Scientist: This site mixes oily and aromatic side chains with charged ones, across helices, strands and loops. How does a binder cover the greasy parts without burying a charge unpaired? Our target is a bacterial Xcc1710-like domain-containing protein.

Its sequence is: MKFAEDNNKDQYQITAYDDDSVHVNDKAFNKGFIVMPKHFIHDWQPQHYADLHVTDLDILFNLKPSVILLGTGAKQIFPPKEIYLAFVKSGIGFEIMDTQAACRTFNILMSEDRNVAAAMFIS

The starting nanobody is: QVQLQESGGGLVQAGGSLRLSCAASGSIVSRANATWYRQAPGKQREWVATMLRFVGTFYASSVEGRFTLSRDNAKNTVYLQMNSLKPEDTAVYYCNLIRRGRQYWGQGTQVTVSS

Computed backbone of the complex, before any changes:
């Protein structure tokens, strides 16, 4: 698992998005990733939303964000019950939305200095 | 800015019932996910129940069958009906609403269950 570091207090930003990719700091990504203001995990184990398992969430919970956005691709897709239970048991607030909505929400929360994590899937 | 105000806590004997209310100052309850947490002295905050918009309501195993989470959109209020209360349910109960990534918390309401 690789993290991109930002030593000048610059933050990761979602700079563009469409149905095929999300750009983080002007680089395109089309597989599952996690982004926070100061952390970016671009090699997250689940590459697609359908691959998400409960154990994949541990890295997200261990980053201790104040809120989690789950971007499910082009449409909002509710996950299996065990995924919901893992989120609620974590005690961390979360919302499930399509990925473009998650991108917009992430940027708004970033502008308010929130410690938001976005777990994004493109497909 | 949405504000939450919890009420309905108090002292009750084991086996009794209480209904907690979480009233929002803005028109948010119909569009938010709602969660109740509780925290006993010296312990970590514990999840109690969650209502997920468009999905359903989920309960911790320790309260399932005894607690019921509901909402009244006209009154902008979320309720936690607590029946068959046990001394182990003694805690401060907190309401949490989440919409569009923003979280809103109440100040907490004390529930004390005596044996």

Colleague: All the structures and outcomes here are computed, not measured. Numbering runs sequentially along each chain, with no antibody scheme. Substitutions are always in the binder, and the starting design is our first lead.

Scientist: Take leucine 52 to phenylalanine in CDR2, with arginine 100 to lysine and arginine 102 to aspartate in CDR3. Would that variant bind better or worse?

Colleague: Far worse, by prediction. In the lead, Leu52 rests against target Tyr84 and Phe94, Arg100 has a backbone hydrogen bond with target Glu95, and Arg102 pairs with target Glu112. Aspartate might repel that glutamate, but the variant has no reliable pose to confirm it.

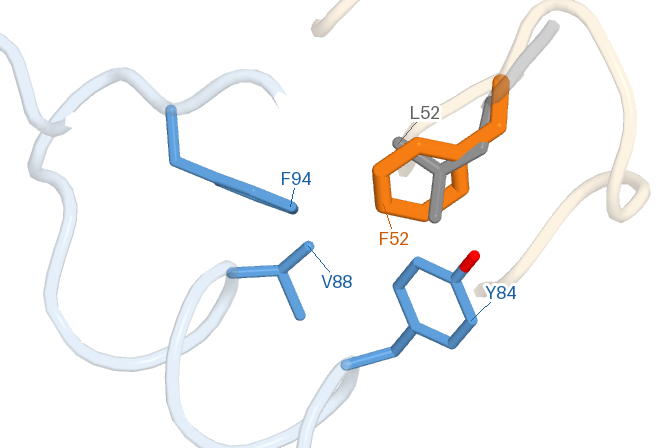
Leucine 52 to phenylalanine, overlaid on the earlier pose near target Tyr84, Val88 and Phe94, with the old side chain gray, the new orange and target residues blue. The close-ups each come from a single predicted structure, whose polar contacts are dashed; only those that persist from model to model count as bonds in the text.

Scientist: Are arginine 100 to tyrosine and glycine 101 to phenylalanine expected to increase affinity?

Colleague: No, a decrease is expected. Both original residues make backbone hydrogen bonds with target Glu95. Two rings might disturb that arrangement, though the variant's placement is too uncertain to tell.

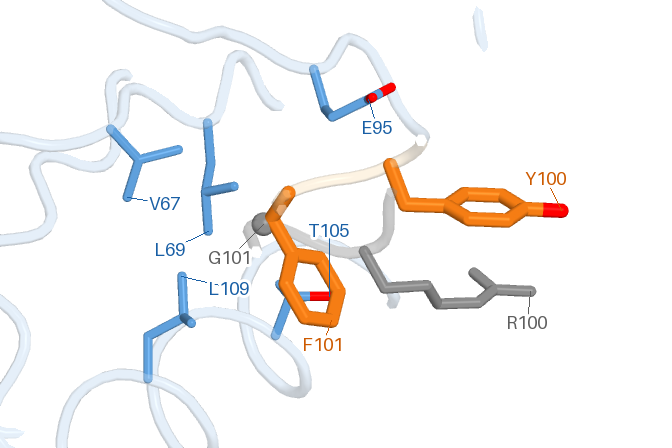
Arginine 100 to tyrosine and glycine 101 to phenylalanine, with target Leu69, Glu95 and Leu109.

Scientist: What's the effect of threonine 50 to valine with arginine 53 to proline, both in CDR2?

Colleague: Positive, as predicted, so this becomes the current lead. Position 50 still contacts target Val88, and swapping a hydroxyl for a methyl plausibly suits that oily neighbour. Position 53 only grazes target Phe78 either way. Proline may stiffen the loop, and the credit can't be divided.

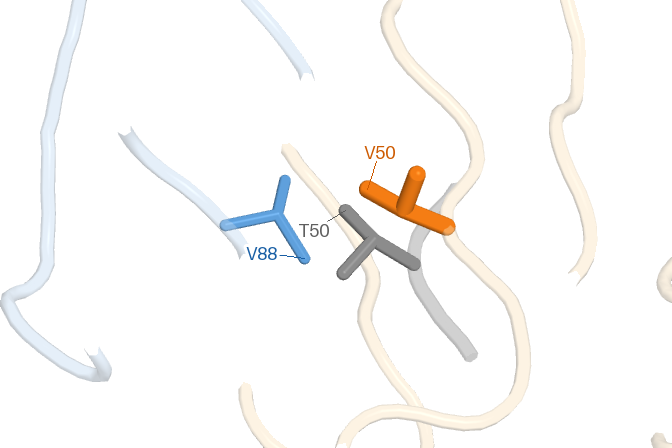
Threonine 50 to valine, beside target Val88.

Scientist: How should leucine 52 to arginine with glycine 101 to leucine rank against the current lead?

Colleague: Above it in predicted binding, and both carry forward. Arg52 keeps the contact with target Tyr84, adds Phe78 and forms a salt bridge with Glu95. Arginine's long stem can lie along rings while its tip pairs with an acid. Leu101 trades glycine's backbone bond with target Glu95 for packing against it and a backbone bond with target Arg114. Framework Tyr37 also gains a hydrogen bond to the target's Val88 backbone, while binder Asn33 loses one to Phe94's.

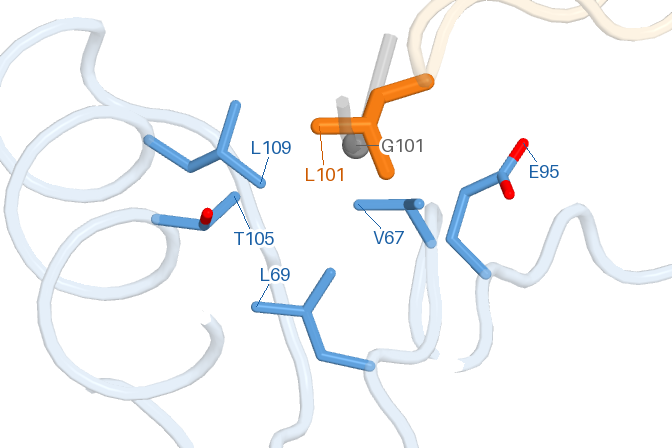
Glycine 101 to leucine, with target Val67, Leu69, Glu95 and Leu109.

Scientist: With arginine 52 to leucine, leucine 101 to glycine and, also in CDR3, arginine 99 to tyrosine, does it bind more tightly?

Colleague: No, much less tightly in the prediction. Leu52 returns to target Tyr84 and Phe94, and Gly101 to its Glu95 backbone bond, giving up the salt bridge and the Arg114 bond. Tyr99 merely brushes target Glu95, where arginine had no stable partner. That supports the previous pair, though tyrosine may share the blame.

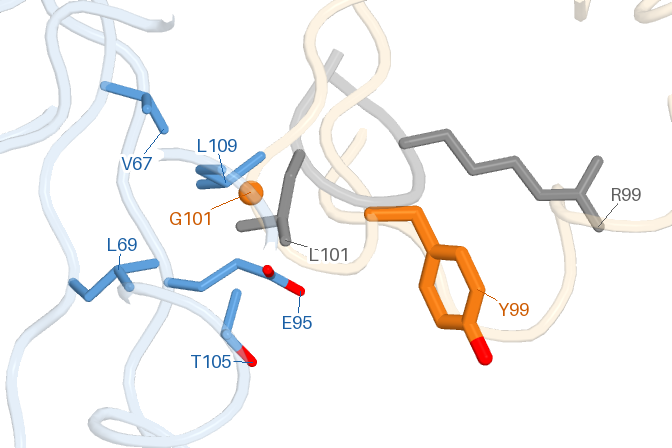
Leucine 101 to glycine and arginine 99 to tyrosine, with target Leu69, Glu95 and Leu109.

Scientist: What happens with asparagine 33 to glutamine in CDR1, arginine 100 to leucine and arginine 102 to isoleucine?

Colleague: Predicted binding improves greatly, making this the current lead. Asn33 hardly reached target Glu95. Gln33, one carbon longer, hydrogen-bonds to target Tyr84 and lies against both Tyr84 and Phe94. The arginines had little contact left by now, and Leu100 and Ile102 only skim target Glu95 and Arg114, respectively. Glutamine is the visible explanation, but shedding two charges could matter too.

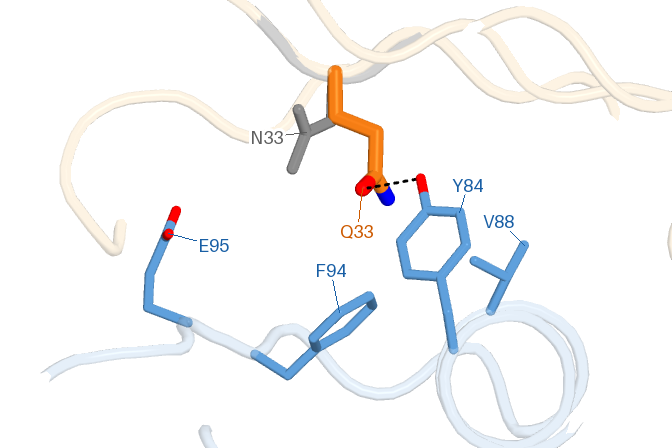
Asparagine 33 to glutamine, with target Tyr84, Val88, Phe94 and Glu95.

Scientist: Would arginine 52 to serine, valine 55 to serine in CDR2, and isoleucine 102 to valine bind better or worse?

Colleague: Far worse, computationally. Ser52 still meets target Tyr84 but loses Phe78 and the Glu95 salt bridge, presumably lacking both reach and charge. Ser55 stays against target Phe78 with less oily surface than valine, and Val102 loses the faint touch on target Arg114.

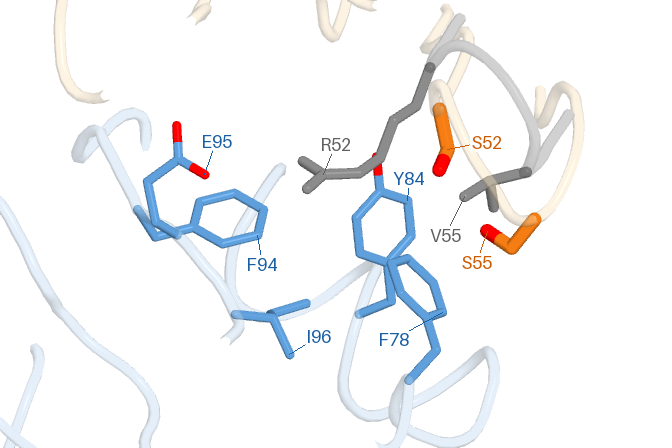
Arginine 52 to serine and valine 55 to serine, with target Phe78, Tyr84 and Glu95.

Scientist: Should valine 50 to isoleucine with leucine 101 to phenylalanine raise affinity?

Colleague: No, a large drop is expected. Both enlarge residues already in contact, Val50 with target Val88 and Leu101 with target Glu95. Crowding is plausible, but no dependable pose emerges to show it.

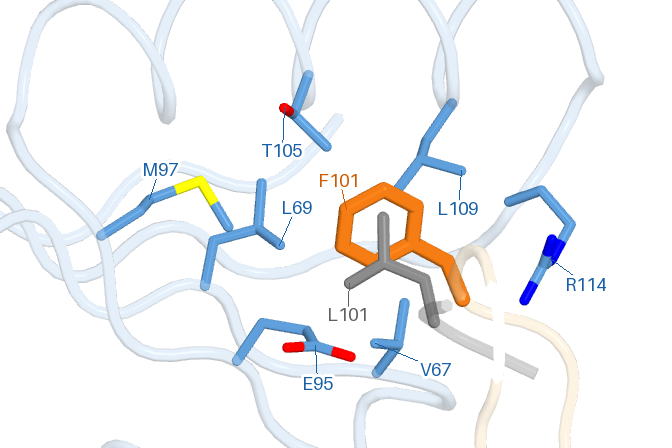
Leucine 101 to phenylalanine, with target Leu69, Glu95, Leu109 and Arg114.

Scientist: And the effect of valine 50 to threonine with arginine 52 to asparagine?

Colleague: Negative, the prediction says. Thr50 keeps touching target Val88, now with a more polar side chain. Asn52 lies against target Tyr84 and hydrogen-bonds to it, but loses Phe78 and the Glu95 salt bridge. The new neutral bond apparently doesn't make up for the losses.

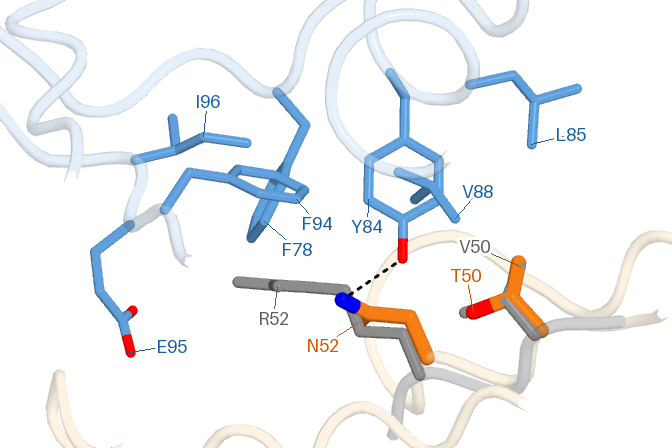
Valine 50 to threonine and arginine 52 to asparagine, with target Phe78, Tyr84, Val88 and Glu95.

Scientist: Where does arginine 52 to tyrosine with leucine 101 to isoleucine rank?

Colleague: Far below the current lead in predicted binding. Both original residues engage target Glu95. Tyrosine can't supply the countercharge, and isoleucine branches nearer the backbone than leucine, which may strain CDR3. The pose is unresolved, so these remain inferences.

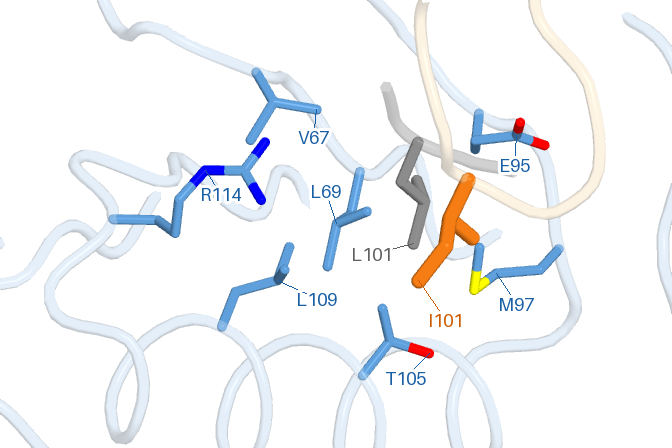
Leucine 101 to isoleucine, with target Leu69, Glu95, Leu109 and Arg114.

Scientist: Do arginine 52 to leucine, valine 55 to proline and phenylalanine 58 to leucine, all in CDR2, tighten binding?

Colleague: No, modelled binding is much weaker, with no trustworthy placement. Besides removing the salt bridge, this constrains the backbone where Val55 meets target Phe78, and removes the ring spanning target Lys81, Tyr84 and Leu85. Any of these could contribute.

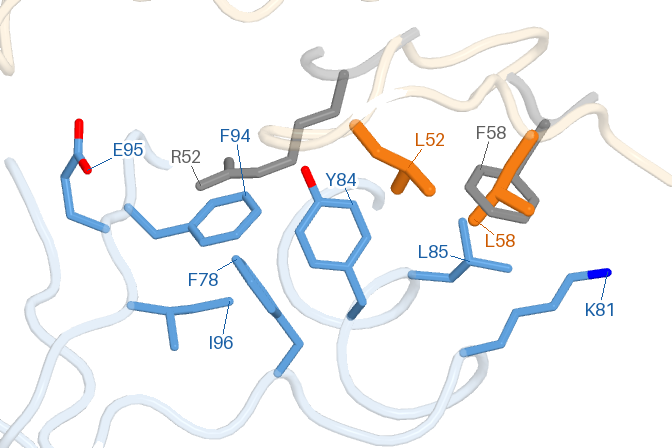
Arginine 52 to leucine and phenylalanine 58 to leucine, with target Phe78, Lys81, Tyr84 and Glu95.

Scientist: What happens when the binder carries arginine 52 to phenylalanine and valine 55 to serine?

Colleague: Predicted binding deteriorates sharply. A ring might seem suited to Arg52's aromatic partners, target Phe78 and Tyr84, but it offers Glu95 no charge. Serine also reduces the oily surface available to Phe78. The new contacts can't be placed with confidence.

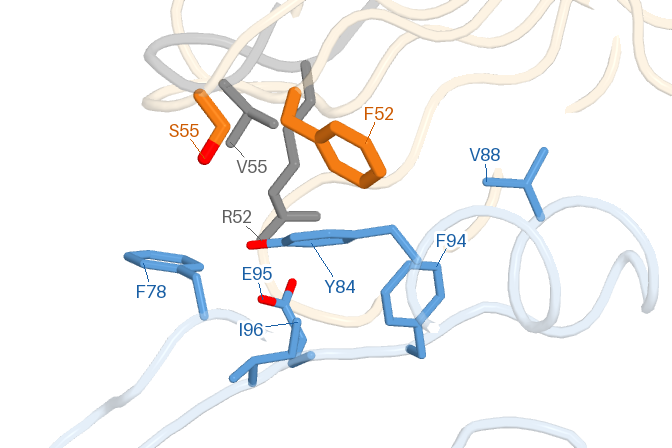
Arginine 52 to phenylalanine and valine 55 to serine, with target Phe78, Tyr84 and Glu95.

Scientist: Is threonine 35 to valine in CDR1, with arginine 52 to methionine, better or worse?

Colleague: Far worse, as modelled. Val35 settles against target Val88, which threonine only grazed. Met52 retains target Tyr84 but loses Phe78 and the salt bridge, while binder Gln33 and Phe58 lose their packing against Tyr84. Methionine is long and flexible like arginine, so length alone seems insufficient.

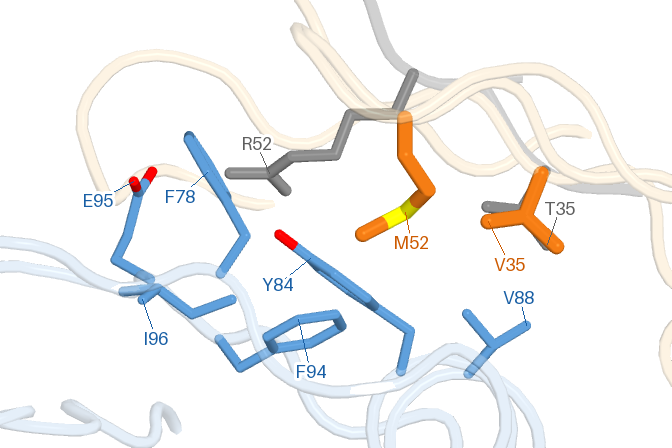
Threonine 35 to valine and arginine 52 to methionine, with target Phe78, Tyr84, Val88 and Glu95.

Scientist: Would you expect higher affinity from valine 50 to isoleucine with isoleucine 98 to valine in CDR3?

Colleague: No, much lower affinity is expected, and the pose is uncertain. Ile98 only lightly touches target Gly93, Phe94 and Glu95. Both variants with Ile50 fare badly, suggesting little spare room beside target Val88, though neither isolates that substitution.

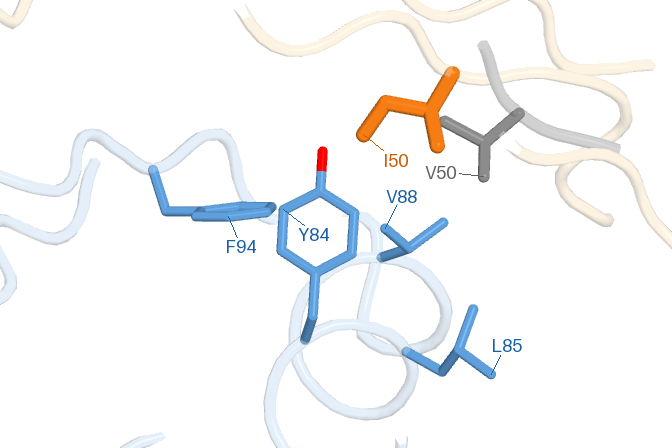
Valine 50 to isoleucine, with target Tyr84, Leu85, Val88 and Phe94.

Scientist: What about valine 50 to alanine, phenylalanine 58 to methionine and leucine 100 to valine?

Colleague: Negative, and strongly so in the prediction. Alanine could leave a gap at target Val88, and methionine lacks the flat face Phe58 presents to target Lys81, Tyr84 and Leu85. Leu100 had only marginal contact. Without a credible pose, the cause stays open.

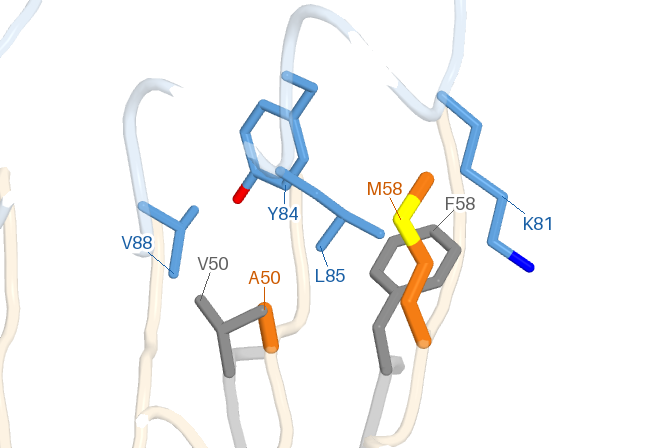
Valine 50 to alanine and phenylalanine 58 to methionine, with target Lys81, Tyr84, Leu85 and Val88.

Scientist: How does glutamine 33 to methionine with phenylalanine 58 to glutamate rank?

Colleague: Below the current lead, by prediction. Glu58 keeps touching target Lys81 and Leu85 and gains a salt bridge with Lys81, but loses Tyr84. Met33 keeps target Phe94 while losing both the hydrogen bond and the packing with Tyr84. Covering that tyrosine seems worth more than the new charge pair.

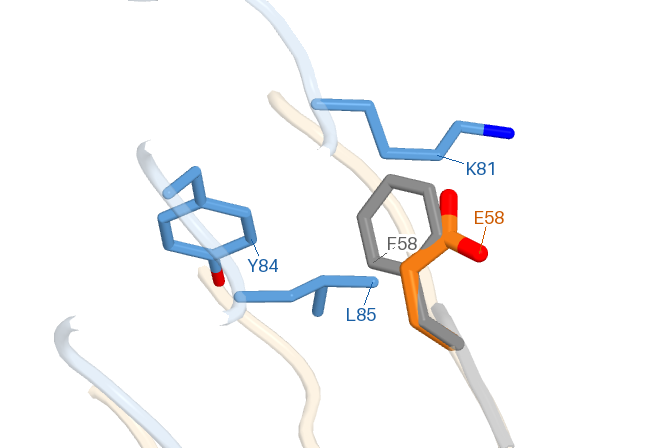
Phenylalanine 58 to glutamate, with target Lys81, Tyr84 and Leu85.

Scientist: With glutamine 33 to phenylalanine and glutamine 103 to valine in CDR3, is binding tighter?

Colleague: No, it's predicted to be far weaker. Phenylalanine can't reproduce Gln33's side-chain hydrogen bonding toward target Tyr84 and may be too bulky beside Phe94. Gln103 only brushed target Gly91, Ile92 and Gly93. The variant has no convincing pose to check this against.

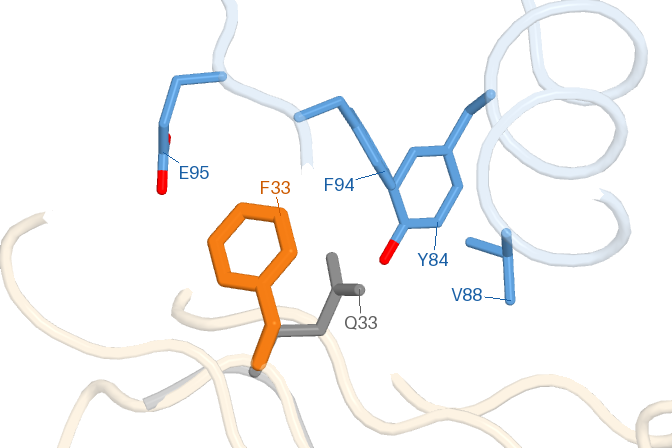
Glutamine 33 to phenylalanine, overlaid on the earlier pose near target Tyr84, Val88, Phe94 and Glu95.

Scientist: Which design comes out best overall?

Colleague: The one carrying Gln33, Val50, Arg52, Pro53, Leu100, Leu101 and Ile102. It is predicted to bind far better than the start, with a confidently modelled interface.

Its sequence is: QVQLQESGGGLVQAGGSLRLSCAASGSIVSRAQATWYRQAPGKQREWVAVMRPFVGTFYASSVEGRFTLSRDNAKNTVYLQMNSLKPEDTAVYYCNLIRLLIQYWGQGTQVTVSS

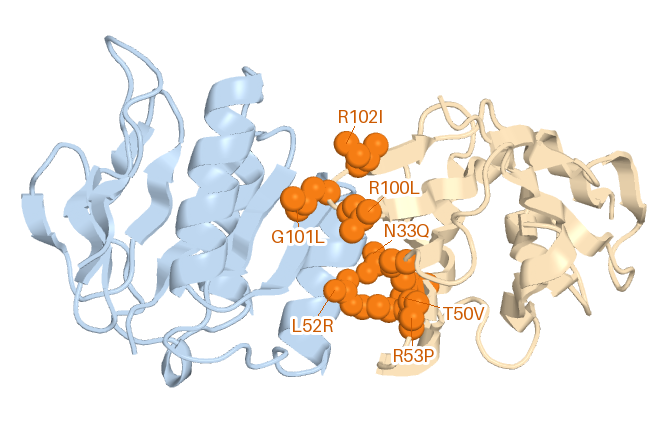
The final complex, with the target pale blue, the binder pale orange and side chains that differ from the start as orange spheres.

Scientist: So what does this target want from a binder?

Colleague: The predictions favor covering target Tyr84 from several sides while pairing Glu95. Binder position 52 does both as arginine, and also reaches target Phe78. Position 33 suits glutamine, which packs and hydrogen-bonds, and position 58 suits a ring across target Lys81, Tyr84 and Leu85.

Around those, they favor valine at 50 against target Val88, valine at 55 against Phe78, and leucine at 101 against Glu95, with its backbone bonded to Arg114. Framework Tyr37 and Trp47, never varied, complete the interface around target Val88.

Since the substitutions always come in groups, individual preferences are inferences. Still, the predictions argue against replacing Arg52 with a neutral residue, resizing Val50, putting rings at 33 or 101, or giving up contact with target Tyr84 for a salt bridge to Lys81.